Side-chain changes in an antibody Fv modelled against a Hymenobacteraceae SRPBCC protein

Target, a ligand-binding SRPBCC domain-containing protein: MQLHLKTAVAQDYLQVFHAFDERLFRQLAPSYPRLKLLRFDGSEPGDVVEVELQTGLKSFRWTSLITDRSITGAEAYFIDQGQELPPPLKVWHHKHLVSRHGSGAIIHDIITYSTGFILLDWFLYPLMLAAFGMRGPVYRKVFGKV

Starting Fv: VH: QVQLVQSGAEVKKPGSSVKVSCKASGGTFSKDRVSWVRQAPGQGLEWMGWILPFSGFTNYAQKFQGRVIITADESSNTAYMELNSLKSEDTAVYYCAKAEPIPGSTNFRGNNKILAIWGQGTMVTVSS VL: DIVLTQTPLSLPVSLGDQASISCRSSQSLLDDGGNHRLHWYLQKPGQSPKLLIYKVSNRASGVPDRFSGSGSGTDFTLKISRVEAEDLGVYFCSQDYYRQGTTFGAGTKLELK

In silico complex, binder last:
């Protein structure tokens, strides 16, 4: 199952891309479930990001590996892939892409997830869309409205 | 503290291969890189590549691309470096090394590549 | 590849002397987080290298206060305020900047006169 969320911002794409750091990660964290950041190496290939999701009754580990990074004259991106995922997730691939758009940029969240069951993937789609759709207002606050 | 214990010295003929092991003792590799560095007699240090044992993800120095294979077996807590098509110039001490353990501390920025813990080294001699 | 140039290659000293070792990089080592990706290792005779200083000026665990590092951009310096017998050996600077491979300087041998 794939989501592709786009957010237009006023700041230049390279400035936006280089601001994808631990501070922005914490600003993008939802109020629920609570995220406890255990490890943040960075966004270079071979870097590890690890969080604990605290739902109140149970805690779940989410470990991602950064596998790819590229910067060109038109766009920049890095890819994280899930290594340890909270049930029911089995596959997580998140491409963080920032493309040039005039004097500003478009931030793309390109997410591929799977539980191994198509019906459950569809059931989770509205939840995923809501959870990651909330990034848009944060991006505009940090990098400026168009 | 985690210690890195390497396999014993080896003598090889030109054109053969060598496989050096590196075992974590007193702990595990965790989610840390294991790097391989060599040192020819009387010379400096030369980085060869690294692996993340938990994922199998690797990165090789361009000089060794196509000749080196770095692998790991997470269940046995052991990483391996295999160097193929050996030449006399490959005579060196081969070290494995890793970053410091990360005990749930929050500020790891840039520390994941720093070689804090080193194995004892493995002498590989290539002679005809 | 990023080249690290160490000077001097040999540094004869008397015990108690101040010693200074230079490392120059072919390009800036400043990362996006404001850290210079330059580290120092000591290899004593017959031993594996040991980490001394990471990210220019941070002493590794167990490293005495007489070791200090400084520098920025492309020019870096390791200083030993009072050389002791246990400080003798070969000092390497190293860089691990971004997607570049790790490289080492040629080494500086700290030895008695």
């Amino acid at each position: 199952m794939q989501l592709h969320l786009k957010t237009a911002v006023a700041q230049d794409y390279l400035q936006v891309f280089h601001a994808f750091d631990e501070r922005l990660f914490r600003q993008l964290a939802p109020s629920y479930p609570r995220l406890k950041l255990l490890r943040f190496d960075g966004s270079e290939p071979g870097d590890v990001v690890e969080v604990e999701l605290q739902t109140g009754l149970k805690s779940f580990r989410w470990t991602s590996l950064i596998t790819d990074r590229s910067i060109t004259g038109a766009e920049a991106y890095f890819i994280d892939q899930g290594q340890e995922l909270p049930p029911p997730l089995k596959v997580w691939h998140h491409k963080h892409l920032v493309s040039r758009h005039g004097s500003g940029a478009i931030i793309h969240d390109i997410i591929t997830y799977s539980t191994g069951f198509i019906l459950l993937d569809w059931f989770l789609y509205p939840l995923m869309l809501a959870a990651f759709g909330m990034r848009g207002p944060v991006y505009r606050k940090v990098f400026g409205k168009v | 503290q985690v210690q890195l214990v390497q396999s014993g010295a080896e003598v090889k003929k030109p054109g053969s291969s060598v496989k050096v092991s590196c075992k974590a003792s007193g702990g595990t590799f965790s989610k840390d890189r294991v790097s391989w560095v060599r040192q020819a007699p009387g010379q400096g240090l030369e980085w060869m590549g690294w692996i993340l044992p938990f994922s199998g993800f690797t990165n090789y120095a361009q000089k060794f691309q196509g000749r080196v294979i770095i692998t790991a077996d997470e269940s046995s807590n052991t990483a391996y470096m295999e160097l193929n098509s050996l030449k006399s110039e490959d005579t060196a001490v081969y070290y494995c090394a890793k970053a410091e353990p990360i005990p749930g501390s929050t500020n790891f920025r840039g520390n994941n590549k720093i070689l804090a813990i080193w194995g004892q080294g493995t002498m590989v001699t290539v002679s005809s | 590849d990023i080249v690290l140039t160490q000077t001097p290659l040999s540094l004869p000293v008397s015990l108690g002397d101040q010693a200074s070792i230079s490392c120059r990089s072919s390009q800036s080592l400043l990362d996006d987080g404001g850290n210079h990706r330059l580290h120092w290792y000591l290899q004593k005779p017959g031993q594996s290298p040991k980490l001394l200083i990471y990210k220019v000026s941070n002493r590794a665990s167990g490293v005495p206060d007489r070791f200090s590092g400084s520098g920025s951009g492309t020019d870096f310096t390791l200083k030993i305020s009072r050389v002791e017998a246990e400080d003798l050996g070969v000092y390497f600077c190293s860089q691990d900047y971004y997607r570049q491979g790790t490289t080492f300087g040629a080494g500086t041998k700290l030895e008695l006169k």

The site spans the target's strand residues Leu37 to Phe40, the loop that follows through Glu44 and Pro45, and the next strand from Gly46. Neighbouring strands add Thr63, Leu65, Thr67 and Gln83. Numbering is sequential along each chain. Antibody residues carry HC (heavy chain) or LC (light chain), and unprefixed residues are the target's. All structures and outcomes here are predicted by computation, and none is measured. Each mutant is compared with the baseline, the best design up to that point.

(1) With HC L52V, F108Y and N111Y and LC G33K, predicted binding is improved. In CDR-H2, HC Val52 keeps the leucine's contact with Gly46 and also meets Leu65. In CDR-H3, HC Tyr108 lies against Arg39, as the phenylalanine did, and extends to Asp41, a polar neighbour that may suit its hydroxyl. HC Tyr111 makes no lasting contact, and LC Lys33 sits near the like-charged Arg69. Elsewhere, HC Phe54 gains Thr63 and LC Asp32 gains His18. No single change can be credited, and all four enter the baseline.

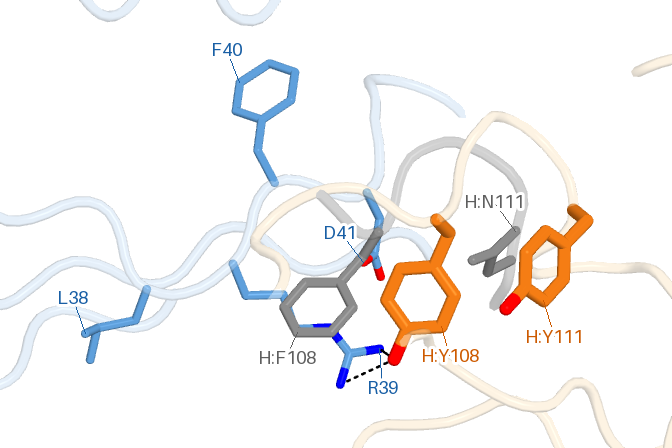
HC F108Y and N111Y with target Leu38 to Asp41, showing old side chains in gray, new ones in orange and target residues in blue. The close-ups each come from a single predicted structure, whose polar contacts are dashed; the discussion ignores those that don't recur across predictions.

(2) HC R33G and F54D with LC D32T rank far lower. In the baseline, HC Arg33 of CDR-H1 pairs with Asp47 and hydrogen-bonds to the Pro45 backbone, HC Phe54 covers Val48, Thr63 and Gln83, and LC Asp32 engages His18 and Arg69. The mutant cannot be placed reliably, plausibly because it gives up charge pairing and an aromatic surface together.

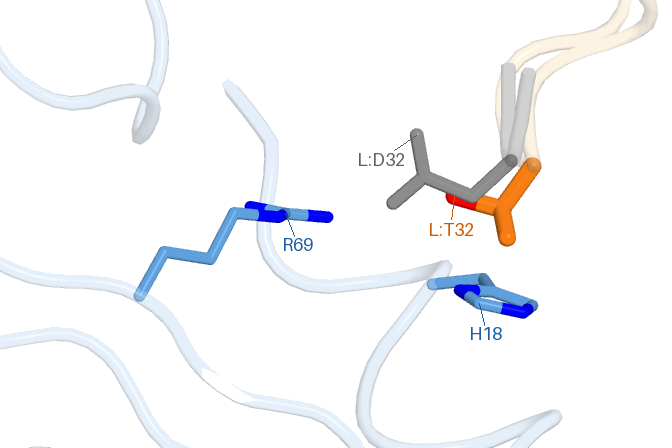
LC D32T near target His18 and Arg69, with the mutant overlaid on the baseline pose.

(3) Combining HC F29I, K31Y, R33P and N107I greatly reduces predicted binding. No dependable pose emerges. HC Phe29 and Asn107 had little or no contact, whereas HC Lys31 formed salt bridges with Glu50 and Glu84. Removing its charge along with that of HC Arg33 probably leaves this acidic stretch without partners, and proline may also distort CDR-H1.

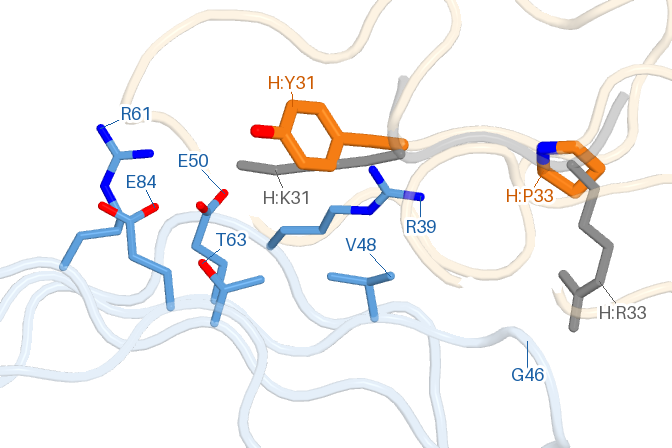
HC K31Y and R33P with target Arg39, Gly46, Glu50 and Glu84.

(4) The mutant carrying HC R33T, V52T, F54T and S105I ranks much lower. HC Thr33 only grazes Gly46 and has no salt bridge to Asp47. HC Thr52 keeps Leu65 but loses Gly46, HC Thr54 retains just a trace of contact with Gln83, and HC Ile105 finds no partner. The unchanged HC Phe57 also leaves Pro45 and Gly46. Threonine appears too short to stand in for arginine or phenylalanine here.

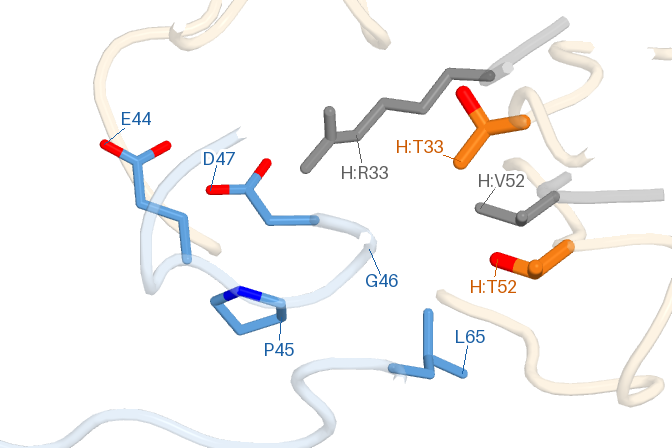
HC R33T and V52T with target Glu44 to Asp47 and Leu65.

(5) For HC R33V, T106K and Y108I, predicted binding is sharply reduced. HC Val33 cannot pair with Asp47. HC Thr106 had hydrogen-bonded to Glu22, rested against Leu37 and bonded backbone to backbone with Phe40, and lysine keeps none of this. HC Ile108 loses Arg39 and only brushes Asp41. CDR-H1 and CDR-H3 thus both appear to loosen.

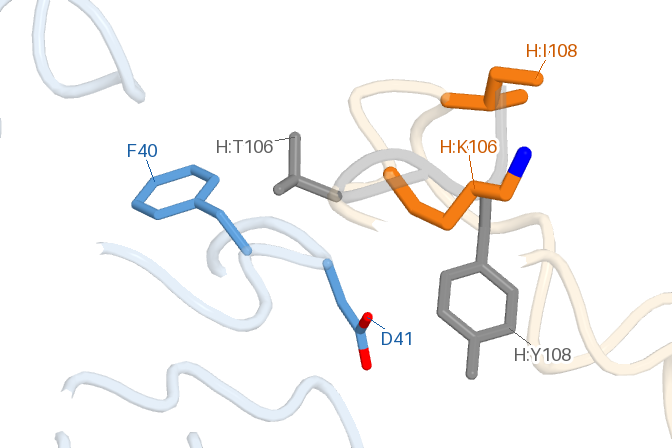
HC T106K and Y108I near target Phe40 and Asp41, with the baseline overlaid on the mutant's pose.

(6) HC V52I and S105N with LC Y98I rank lower. HC Ile52 touches Gly46 and Leu65 as valine did, and HC Asn105 loses only a marginal contact with Leu38. In CDR-L3, LC Ile98 keeps Glu44 but lacks the tyrosine's contact with Arg69. The salt bridge from LC Arg37 to Glu44 also disappears, as does the contact of HC Phe54 with Val48, so the cost may be partly indirect.

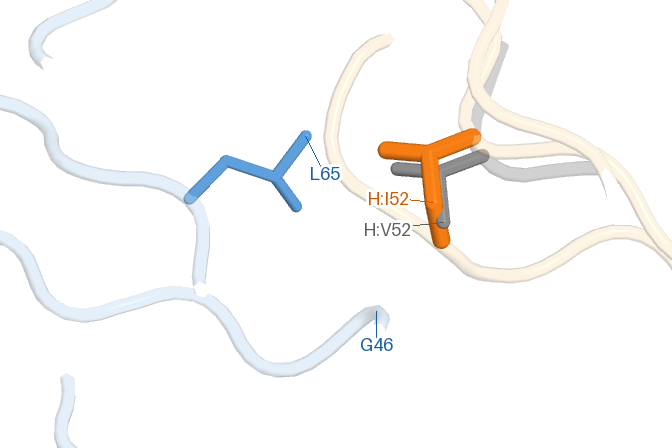
HC V52I with target Gly46 and Leu65.

(7) Predicted binding under HC F54T, F57S and N112E is greatly reduced. The model settles on no trustworthy placement. HC Phe57 had covered Pro45, Gly46, Leu65 and Thr67, so small polar residues replace both CDR-H2 phenylalanines on a largely nonpolar surface. HC Asn112 had hydrogen-bonded to Asp47, which a glutamate would be expected to repel.

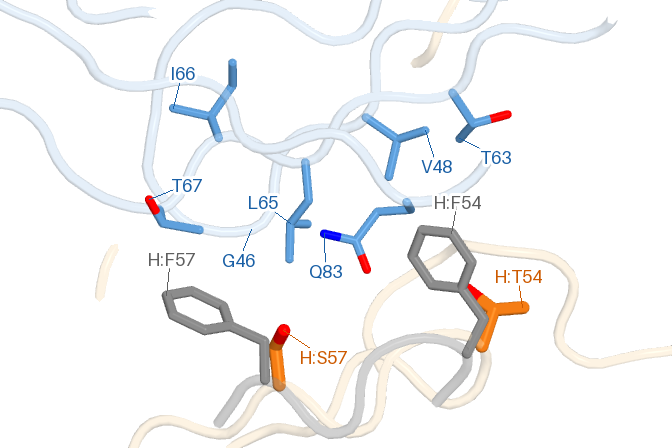
HC F57S and F54T near target Gly46, Val48, Leu65 and Gln83, with the mutant overlaid on the baseline pose.

(8) Together, HC R33Q and S55R and LC R99I rank far below the baseline. HC Gln33 still touches Gly46 and hydrogen-bonds to its backbone, but the Asp47 salt bridge is gone. HC Arg55 gains Leu65 and a hydrogen bond to Gln81, while LC Ile99 trades a hydrogen bond to the Arg69 backbone for contact with Pro45. The new contacts do not compensate, which suggests that hydrogen bonding cannot replace charge at HC position 33.

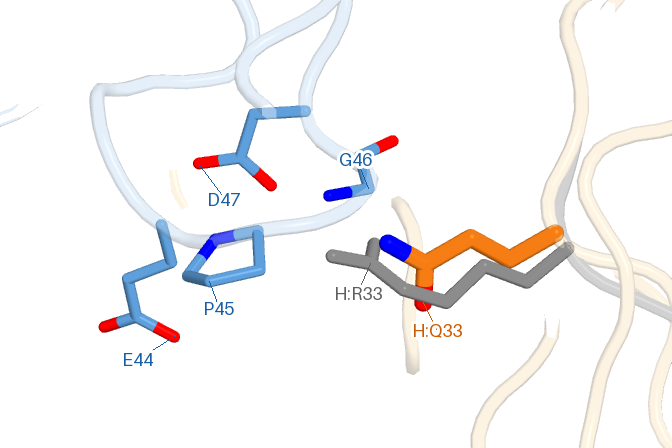
HC R33Q with target Glu44 to Asp47.

(9) HC D32S and Y108G with LC R37A and R99I markedly reduce predicted binding. Arg39 loses both its salt bridge to HC Asp32 and the ring of HC Tyr108. LC Ala37 cannot pair with Glu44, and LC Ile99 again moves to Pro45. HC Arg33 is intact, so its presence alone does not preserve the ranking.

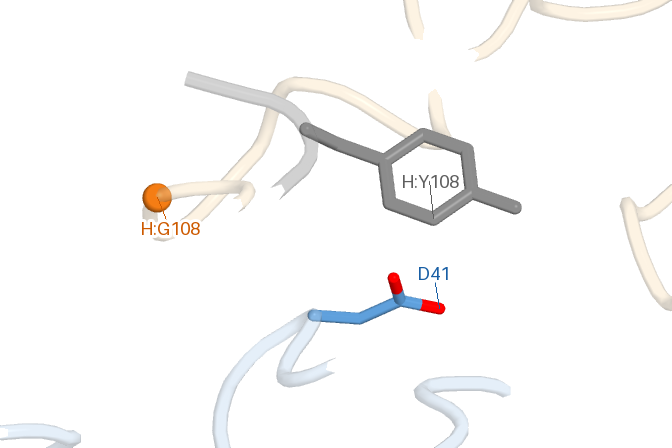
HC Y108G near target Asp41, with the baseline overlaid on the mutant's pose.

(10) A mutant with HC K31M, F54I and T106I and LC D32A ranks much lower. HC Met31 keeps the backbone hydrogen bond to Arg39 and lies along Val48 and Glu50, but forms no salt bridges. HC Ile54 reaches only Gln83. HC Ile106 touches Leu37 and Leu38 without the threonine's hydrogen bonds, and LC Ala32 stays against His18 but loses Arg69. Nonpolar contact seems a poor substitute for these polar pairings.

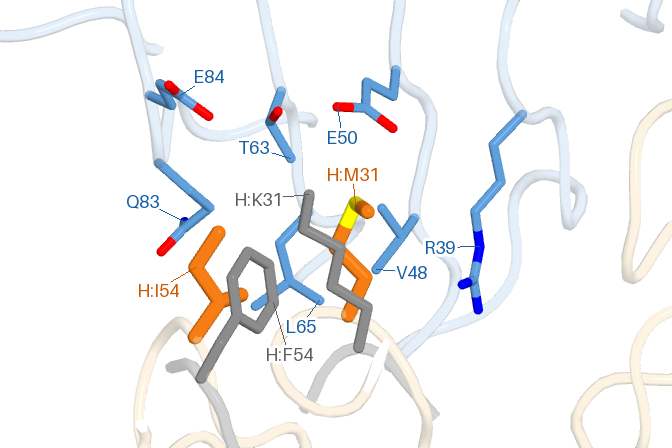
HC K31M and F54I with target Arg39, Val48, Glu50, Gln83 and Glu84.

(11) With HC R33Y, F54L and Y108L and LC R99N, predicted binding is severely reduced. The pose is too uncertain to assign new contacts. Tyrosine offers Asp47 no positive charge, leucines replace the rings that lay on Val48 and Arg39, and asparagine may be too short to reach the Arg69 backbone.

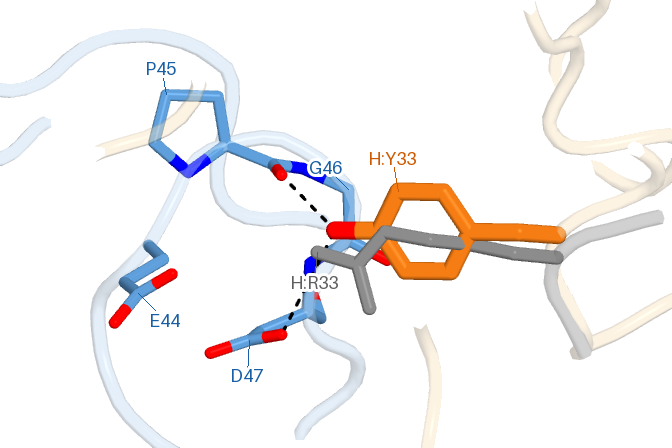
HC R33Y with target Glu44 to Asp47.

(12) HC F57E alongside LC D32R, K33T and R37K ranks far lower. Again no reliable complex is obtained. HC Glu57 would put a charge on the patch around Pro45 and Leu65, and LC Arg32 would turn an attraction to Arg69 into repulsion. LC Thr33 removes a like charge near Arg69 and LC Lys37 could still pair with Glu44, so those two changes seem less likely causes.

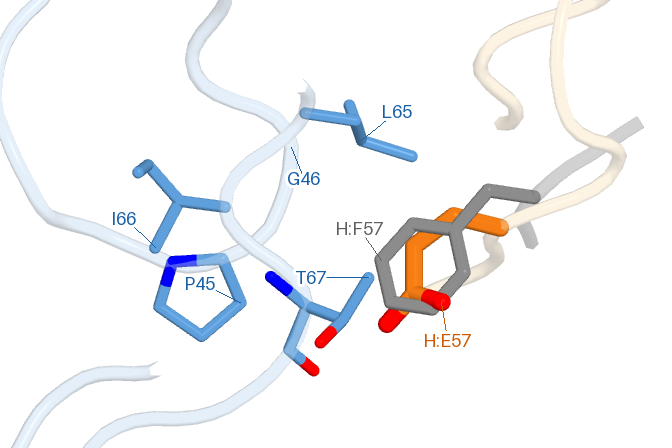
HC F57E with target Pro45, Gly46, Leu65 and Thr67.

(13) For HC D32S and Y108W with LC D32S, predicted binding is reduced. HC Trp108 preserves the tyrosine's contacts with Arg39 and Asp41. The serines give up the salt bridges to Arg39 and Arg69, respectively, although LC Ser32 still touches His18. The decline is smaller than in mutant 9, consistent with a benefit from a ring at HC position 108, but the other changes differ too.

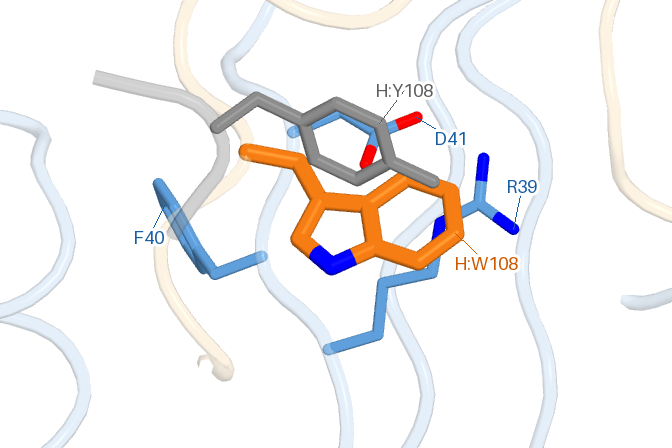
HC Y108W with target Arg39, Phe40 and Asp41.

(14) HC R33E, P53A and T106G give a mutant that ranks much lower. HC Glu33 has the same charge as Asp47 and only skims Pro45 and Gly46. HC Gly106 loses all the threonine's contacts, while HC position 53 stays clear of the target. The pose shifts, moving HC Tyr108 from Asp41 toward Glu22 and Leu37 and separating HC Asn112 from Asp47. Charge repulsion and a more flexible CDR-H3 may both contribute.

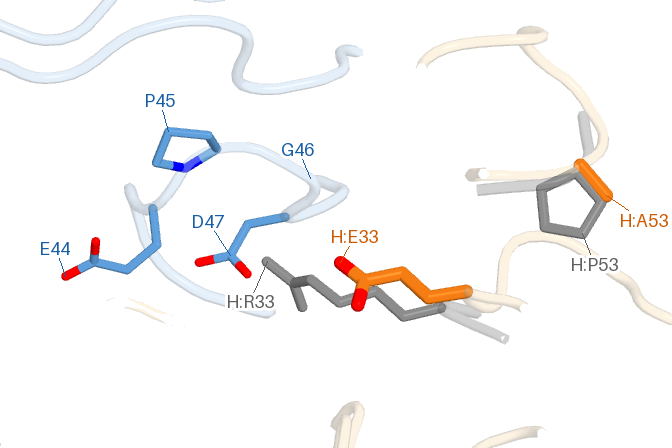
HC R33E and P53A with target Glu44 to Asp47.

(15) With HC R33K and P101R and LC L29A, predicted binding is improved. HC Lys33 reproduces the arginine's Asp47 salt bridge, Pro45 backbone hydrogen bond and Gly46 contact. HC Arg101 newly lies against Arg39 despite their like charges, and LC position 29 remains off the interface. HC Lys31 gains packing with Val48 and Glu50, and HC Thr106 with Arg39, while HC Tyr108 loses Asp41. Lysine evidently fits, but the source of the gain is unresolved. All three changes join the baseline.

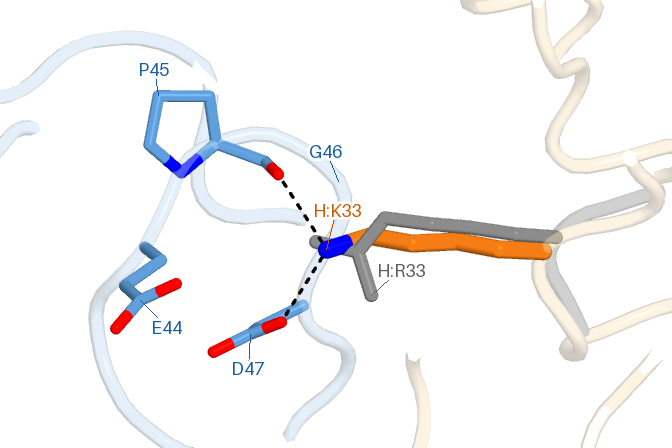
HC R33K with target Glu44 to Asp47.

(16) HC F54Q and F57S with LC D32T and Y97G rank lower. HC Gln54 exchanges the ring's packing for a hydrogen bond to Glu84, and HC Ser57 only grazes Gly46 and Leu65. LC Thr32 keeps His18 but not the Arg69 salt bridge, and LC Gly97 loses Glu44. The drop is milder than in mutant 7, which also lacked both phenylalanines. Retaining HC Asn112 may help, though the baselines differ.

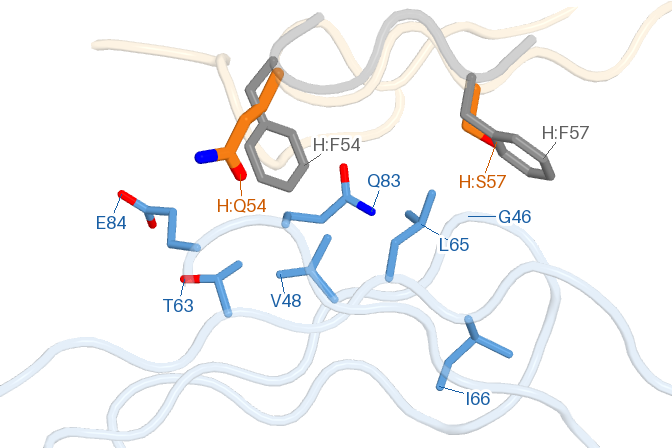
HC F54Q and F57S with target Gly46, Val48, Leu65 and Glu84.

The best design is mutant 15, which ranks far above the start and has a confidently predicted interface. It carries HC R33K, L52V, P101R, F108Y and N111Y and LC L29A and G33K.

Final Fv: VH: QVQLVQSGAEVKKPGSSVKVSCKASGGTFSKDKVSWVRQAPGQGLEWMGWIVPFSGFTNYAQKFQGRVIITADESSNTAYMELNSLKSEDTAVYYCAKAERIPGSTNYRGYNKILAIWGQGTMVTVSS VL: DIVLTQTPLSLPVSLGDQASISCRSSQSALDDKGNHRLHWYLQKPGQSPKLLIYKVSNRASGVPDRFSGSGSGTDFTLKISRVEAEDLGVYFCSQDYYRQGTTFGAGTKLELK

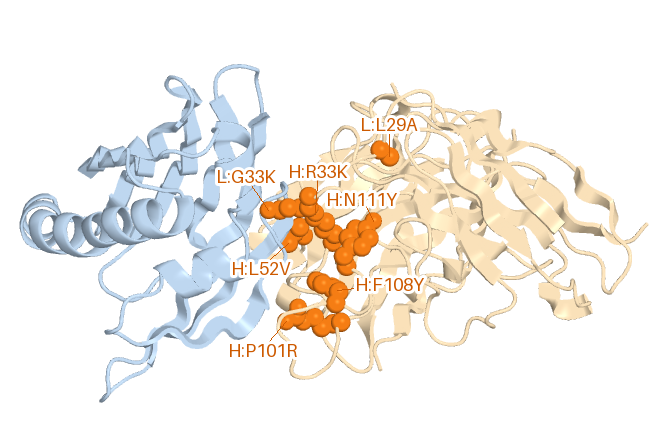
The final complex, with the target in pale blue, the Fv in pale orange and side chains that differ from the start as orange spheres.

Because every mutant combines several changes, the preferences of this target are inferred from recurring patterns. The predictions most consistently favor lysine or arginine at HC position 33, facing Asp47, as every mutant with another residue there ranks far lower. They also favor complementary charges around it: HC Lys31 for Glu50 and Glu84, HC Asp32 for Arg39, LC Asp32 for Arg69, and LC Arg37 for Glu44, which the unvaried HC Lys113 also engages.

The largely nonpolar surface from Pro45 and Val48 to Leu65 is best served by phenylalanines at HC positions 54 and 57, with valine nearby at HC position 52. In CDR-H3, the predictions favor an aromatic ring at HC position 108 against Arg39, HC Thr106 with its backbone bonded to Phe40, and HC Asn112 as a hydrogen-bond partner for Asp47. They disfavor acidic residues facing Asp47 or the nonpolar surface, smaller replacements for the aromatic rings, and trading salt bridges for neutral contacts.